Tuning a minibinder against the ribosomal processing protease Prp

A phenylalanine on one of the target's helices is the landmark of this site, with strand residues to one side and a mix of greasy and charged helix residues around it. The target is Prp, a ribosomal processing cysteine protease, and the binder is a helical protein of 93 residues. All structures and binding outcomes here are computer predictions, with nothing measured at the bench.

Target sequence: MINVSVQKDEIRVLGHSGYAPPGQDIVCAAVSTLTQGLIASIEGLTGDRPDYTIAPGVFILKIKDLSEKSKLLVDSFFLGICGVASTHPDYVRLV

Starting binder: LARQLIVILQTLALVYILRGEPPGVTAEDISREFERRARRMGEDAAAREVGREGIAHFKRALRERGSSAPRLVAFLISEAEKVLRELEERAAQ

Predicted complex (target, then binder):
């Protein structure tokens, strides 16, 4: 199960889907693409330097002081997460 | 369709929290209430009830307090309404 949550000033995406073995897990791949794409988009498309942690089963992004461009990218990320969770509700949960 | 509607409502709650604005209901509250009702009446009926209540809640929140992301909130409400309509149409068949 992947848990997506928003705490004060941070986004958390924690856990592993368990949908399929590593390397074949399209749910993990979709979520990983969204989280890594968000960081790459902030770094490549804005002047922001995002404060984040990436490790196995852990994505944490601090959202304090992000520019309006970065806030739009975060909104886009949540629309993508909504899509993945809607399609695979047993593997991605919003908490 | 049932779980899709629940996910959209939960996304609305998280969007409010992301902006530092109280959502009036948490994603976990929505999930718990859906599961409680689904055990009694099934997922589709539970989603219709929770969906009607959740849509009304977020429409009221947007109308009365606004949002710092009003286009996103309105879009998500509209998506929830589409899914609710599909659930209601299935119940009528």
């Amino acid at each position: 199960m992947i848990n997506v949550s928003v705490q004060k000033d941070e986004i958390r995406v924690l856990g592993h889907s368990g949908y399929a073995p590593p390397g074949q897990d399209i749910v993990c791949a979709a979520v990983s693409t969204l989280t890594q794409g968000l960081i790459a988009s902030i770094e490549g498309l804005t002047g922001d330097r995002p404060d984040y942690t990436i490790a196995p089963g852990v994505f944490i992004l601090k959202i304090k002081d992000l520019s309006e461009k970065s806030k739009l990218l975060v909104d886009s990320f949540f629309l993508g997460i909504c899509g993945v969770a809607s399609t695979h509700p047993d593997y991605v949960r919003l908490v | 369709l049932a779980r899709q509607l629940i996910v959209i409502l939960q996304t609305l709650a998280l969007v409010y929290i992301l902006r530092g604005e109280p959502p009036g209901v948490t994603a976990e509250d929505i999930s718990r209430e859906f599961e409680r009702r689904a055990r009694r009446m099934g997922e589709d009926a539970a989603a219709r009830e929770v969906g009607r209540e959740g849509i009304a809640h977020f429409k009221r929140a947007l109308r009365e307090r606004g949002s710092s992301a009003p286009r996103l909130v309105a879009f998500l409400i509209s998506e929830a309404e589409k899914v609710l309509r599909e659930l209601e149409e299935r119940a009528a068949q």

That phenylalanine is the target's F78, and the binder's first helix lies across it, touching it with L14 and L18. The binder's second helix reaches the target's V95, while its fourth meets the target's D75 and L79. Each variant is compared with the parent, meaning the best design up to that point, and substitutions always refer to the binder.

L72->A seems to help binding in the prediction. The leucine, on the fourth helix, lies against the target's D75 and L79, and alanine keeps only D75. Meanwhile the binder's T11 reaches the target's F78, and its R19 adds a salt bridge to the target's E68. Less bulk here may let the first helix settle more closely. This variant becomes the parent.

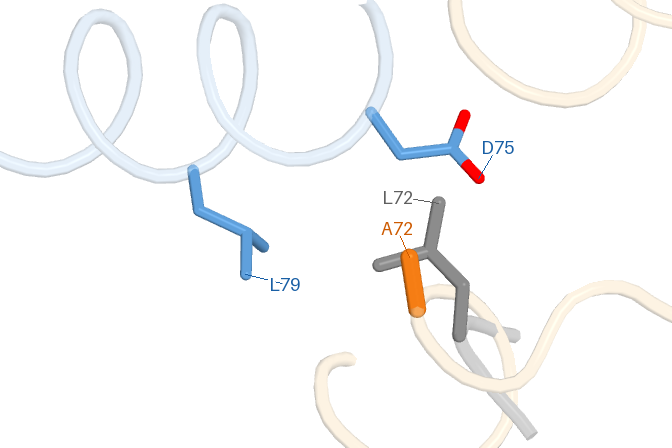
L72->A beside the target's D75 and L79, with the old side chain in gray, the new one in orange and target residues in blue. The close-ups each come from a single predicted structure, whose polar contacts are dashed; the discussion ignores those that don't recur across predictions.

R3->N renders the binder less sticky toward the target, as modelled. Near the start of the first helix, arginine rests on the target's P89 and pairs with its D90. Asparagine still touches the proline, but it is short and neutral, and losing the salt bridge is the likely cost.

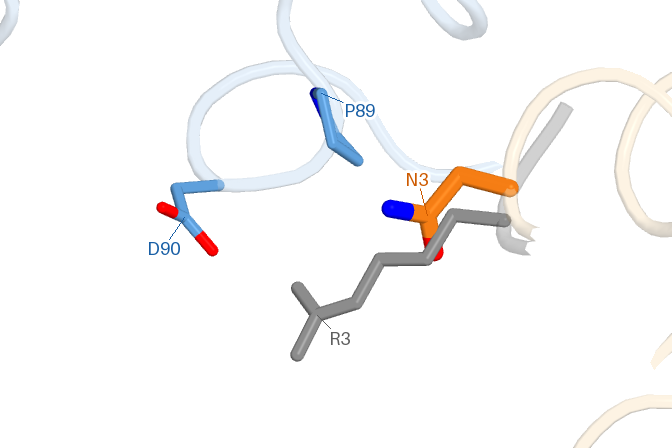
R3->N with the target's P89 and D90.

With Q10->N, the parent is predicted to remain the better binder. The glutamine, on the first helix, lies against the target's L94 and hydrogen bonds to its backbone. Asparagine offers the same amide on a chain one carbon shorter and only grazes L94. A backbone partner has little freedom to come closer, so reach probably matters.

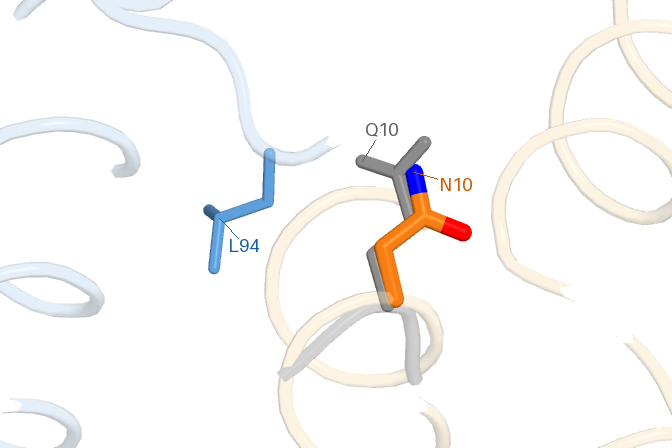
Q10->N with the target's L94.

Should L14->R be adopted, the target is expected to be held far more weakly. The leucine sits mid-helix among the target's V6, F78 and L94. With arginine, the complex has no reliable modelled arrangement, so new contacts cannot be read. Burying a charge among these hydrophobic side chains is a plausible cause.

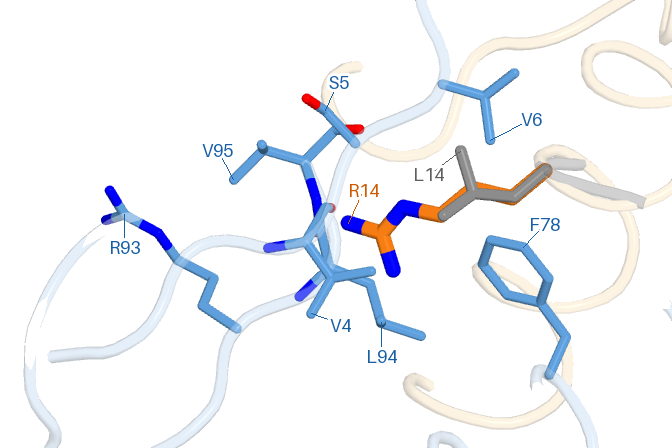
L14->R, laid onto the parent's pose, among target residues including V6, F78 and L94.

Following T11->A, predicted binding is much weaker. The threonine, on the first helix, touches the target's F78 and C82, whereas alanine reaches only C82. The binder's L14 also loses the target's L94. Threonine's small branched side chain apparently fills a space that a lone methyl cannot.

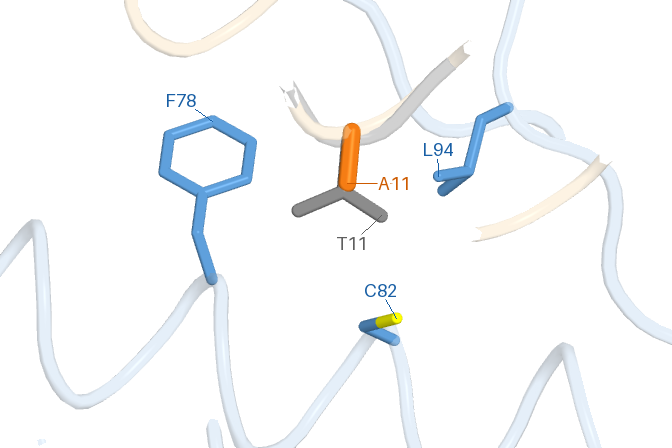
T11->A with the target's F78, C82 and L94.

In the L76->M variant, the modelled interaction is greatly weakened. Both side chains touch the target's L79 from the fourth helix, and the only contact lost is between the binder's L18 and the target's V6. Methionine is longer and more flexible, but the contacts do not explain so large a drop.

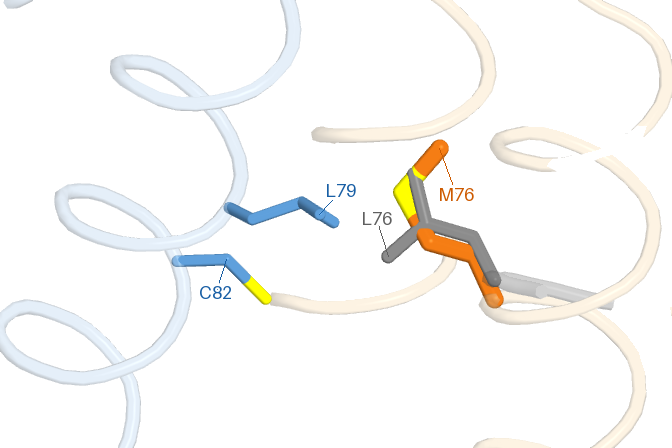
L76->M near the target's L79 and C82.

V7->I seems not to matter for predicted binding. On the first helix, valine covers the target's C82, A85 and S86, and isoleucine keeps C82 and A85 while giving up S86. Both are branched hydrophobic residues, and the extra carbon appears to buy nothing. Valine stays.

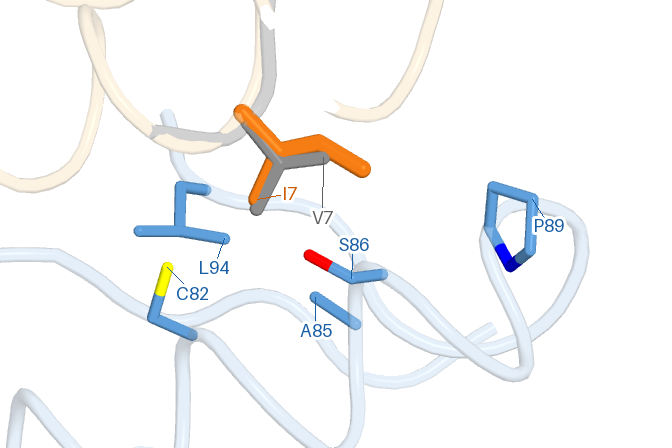
V7->I with target residues including C82, A85 and S86.

V15->F makes the binder much less sticky in the model. The valine only skims the target's D75 and F78, while phenylalanine presses on both and on L79 too. Along the same helix, however, the binder's T11 loses the target's F78, L18 loses I63, and R19 loses its bridge to E68. The ring may be propping the helix away, so added contact at one position can be a poor trade.

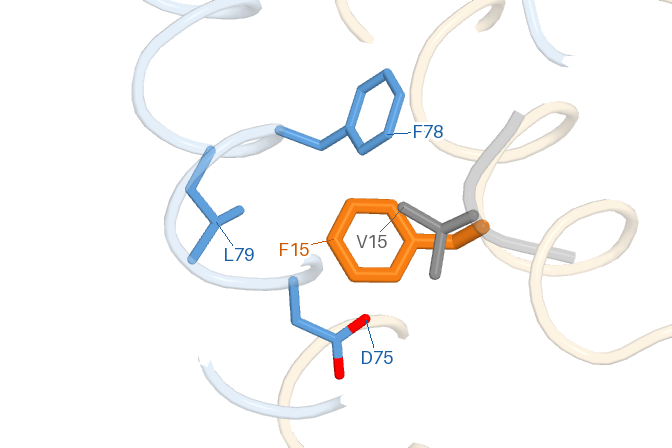
V15->F with the target's D75, F78 and L79.

With L14->F, the parent is predicted to be outperformed. Phenylalanine keeps the leucine's contacts with the target's V6, F78 and L94 and extends to the strand residues V4 and S5. Its neighbours adjust: the binder's V7 trades the target's S86 for L94, and L18 trades V6 and I11 for K71. A broad, flat ring seems to fill this hydrophobic pocket more completely. The substitution is carried forward alongside A72.

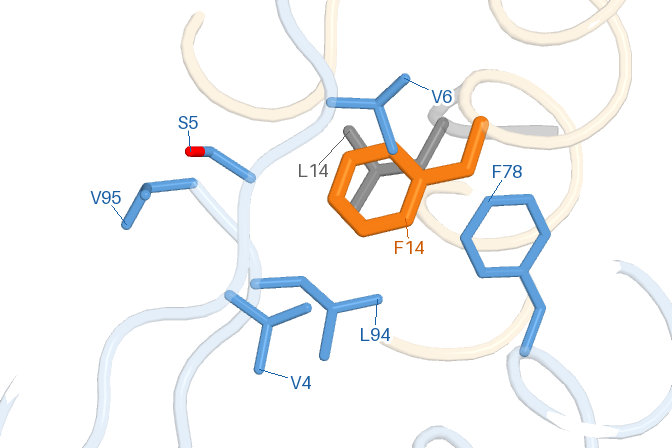
L14->F among target residues including V4, S5, V6, F78 and L94.

Should R19->K go in, the computed hold on the target is far weaker. In this parent, the arginine at the far end of the first helix lies against the target's K71 and forms a salt bridge with D75. Lysine keeps the bridge but loses K71, and contacts shift along the helix, with the binder's T11 leaving the target's F78. Charge alone looks insufficient, perhaps because arginine's longer reach and flat guanidinium group help position the helix.

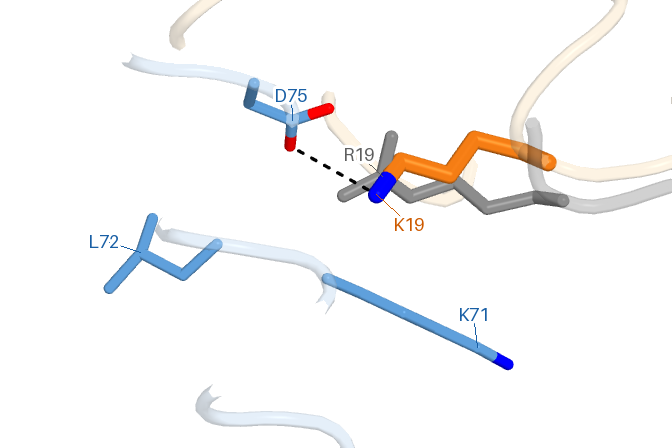
R19->K with the target's K71, L72 and D75.

Following V7->R, the binder is expected to bind much less tightly. Valine now nestles against the target's C82, A85 and L94, and arginine retains only A85. The binder's A27 also loses the target's V95. Since isoleucine is tolerated, this patch probably wants a compact hydrophobic group and has little use for a long charged one.

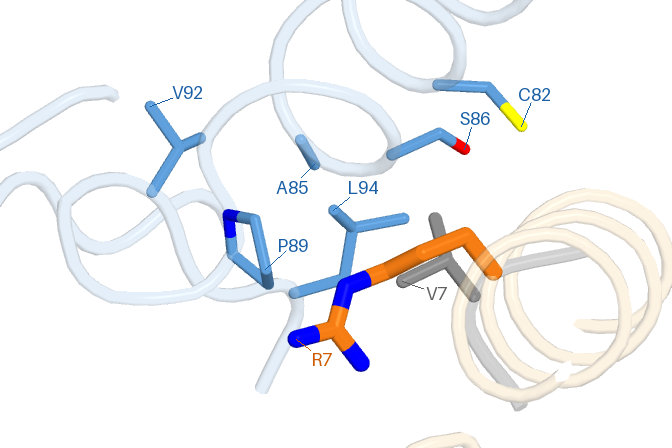
V7->R with target residues including C82, A85 and L94.

In the L76->Q variant, the predicted interaction is about preserved. Glutamine touches the target's L79 as leucine does, and the binder's A72 regains contact with the target's D75. This position evidently need not be hydrophobic, and because glutamine is also long and flexible, those traits alone cannot account for the methionine result. Leucine is retained.

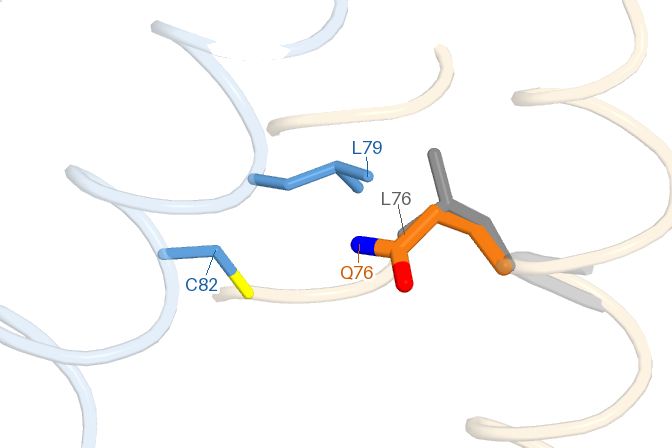
L76->Q near the target's L79 and C82.

F14->Y appears to make little difference to computed binding. Tyrosine keeps the ring's packing on the target's S5, V6, F78 and L94, and adds hydrogen bonds to the backbone of V4 and V95, while the binder's A27 loses V95. The new bonds may only repay the cost of taking a hydroxyl out of water. The parent keeps phenylalanine.

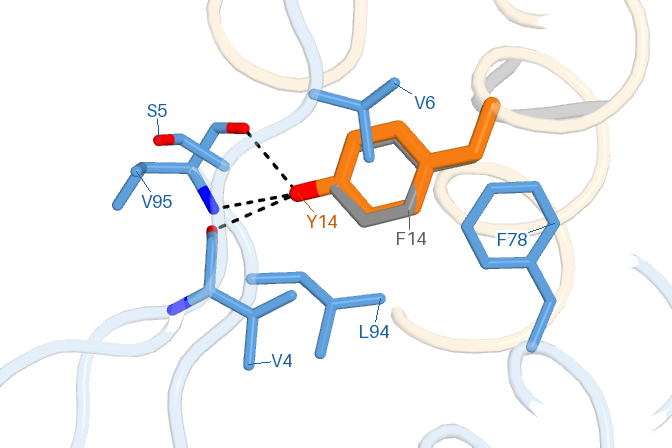
F14->Y among target residues including V4, F78, L94 and V95.

A27->F leaves the modelled binder far less sticky. The alanine, on the second helix, rests against the target's last residue, V95, while phenylalanine makes no lasting contact with the target. Other variants lose the V95 contact without much harm, so the ring more likely fails to fit and disturbs how the binder sits.

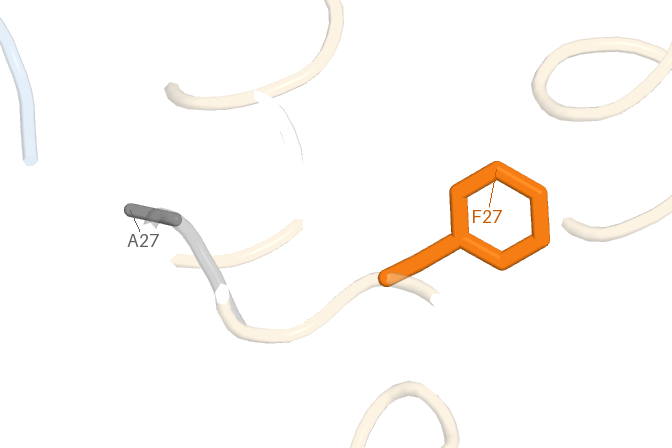
A27->F, with the parent laid onto the variant's pose and no target residue near enough to be drawn.

With R19->I, the parent is predicted to be the better binder by a wide margin. Arginine's packing on the target's K71 and its salt bridge to D75 both disappear, and isoleucine finds no stable partner. A short hydrophobic side chain has little to offer this charged stretch. Together with the lysine result, this suggests a need for both arginine's charge and its shape.

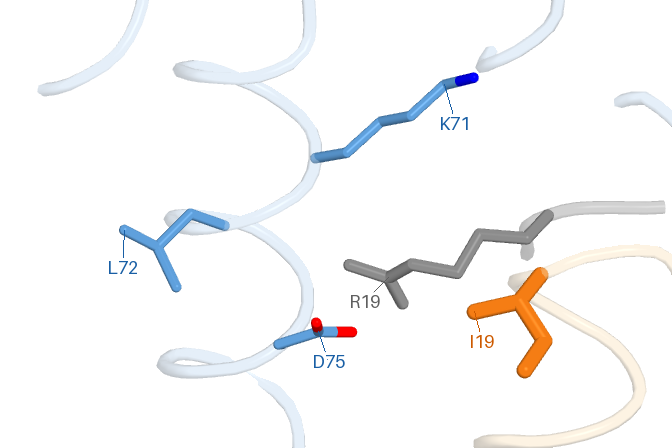
R19->I with the target's K71, L72 and D75.

Should S31->A be adopted, the target is expected to be held about equally tightly. The serine, on the second helix, only brushes the target's L94, and alanine has no persistent contact. The hydroxyl probably contributes little at this edge of the interface, and the parent is unchanged.

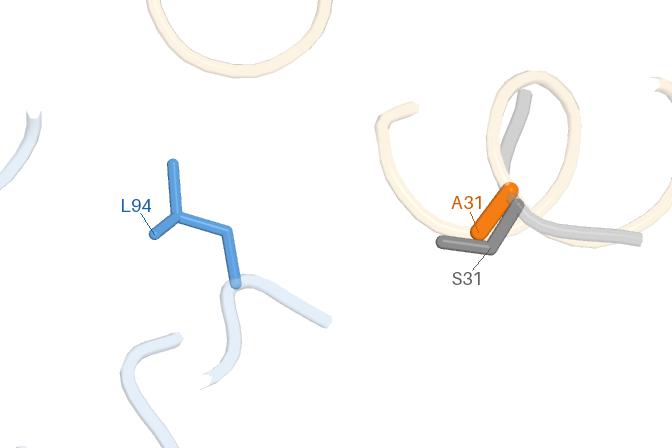
S31->A near the target's L94.

Following L18->A, predicted binding is tighter. The leucine spreads from the first helix over the target's I63, K71, V74 and F78, and alanine keeps just F78. In exchange, the binder's V15 settles on the target's F78, A72 meets D75, and R19 swaps its packing on K71 for a salt bridge to E68. The leucine may have been holding this end of the helix slightly off the surface despite its many contacts. This variant is the new parent.

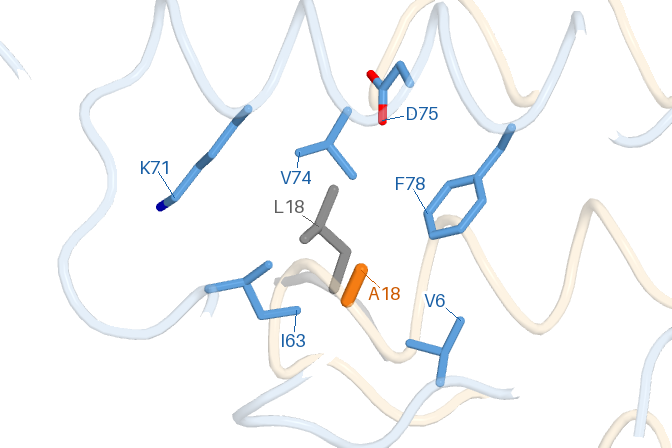
L18->A with target residues including I63, K71, V74 and F78.

In the L76->Y variant, the computed interaction is much weaker. Tyrosine keeps leucine's contact with the target's L79, hydrogen bonds to that residue's backbone and reaches C82. Yet the binder's V15 comes off the target's F78, and A72 comes off D75. The ring may be wedging the surfaces apart, although the differing results for methionine and glutamine show that size is not the whole story here.

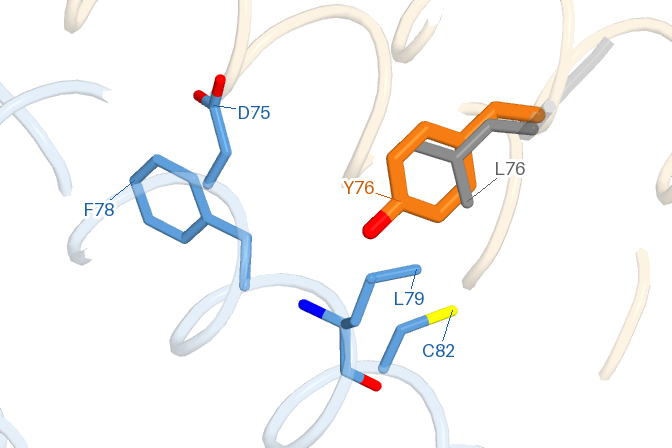
L76->Y with the target's D75, F78, L79 and C82.

The best design overall is L14->F + L18->A + L72->A. It is predicted to bind far better than the starting binder, and its interface is modelled with confidence.

Final binder: LARQLIVILQTLAFVYIARGEPPGVTAEDISREFERRARRMGEDAAAREVGREGIAHFKRALRERGSSAPRAVAFLISEAEKVLRELEERAAQ

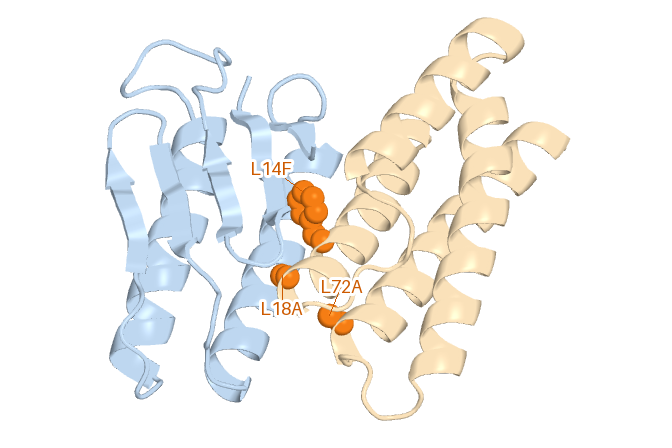
The final complex, with the target in pale blue, the binder in pale orange and the side chains that differ from the start as orange spheres.

For this target, the predictions favor a first helix seated closely across F78. Its centrepiece is an aromatic residue at binder position 14, phenylalanine or about equally tyrosine, in the pocket formed by the target's V4, S5, V6, F78 and L94. Around it they favor valine or isoleucine at 7, threonine at 11 against the target's F78 and C82, and a modest side chain such as valine at 15. Alanine is preferred to leucine at binder positions 18 and 72, and to phenylalanine at 27.

The favored polar anchors on the binder are R3 for the target's D90, Q10 for the backbone of its L94, and R19 for its D75 and E68. Binder position 76 accepts leucine or glutamine, and 31 accepts serine or alanine. The predictions argue against arginine at the hydrophobic positions 7 and 14, against shortening the polar anchors or trimming T11, against methionine at 76, and against the rings tried at 15, 27 and 76, even where they add contacts of their own.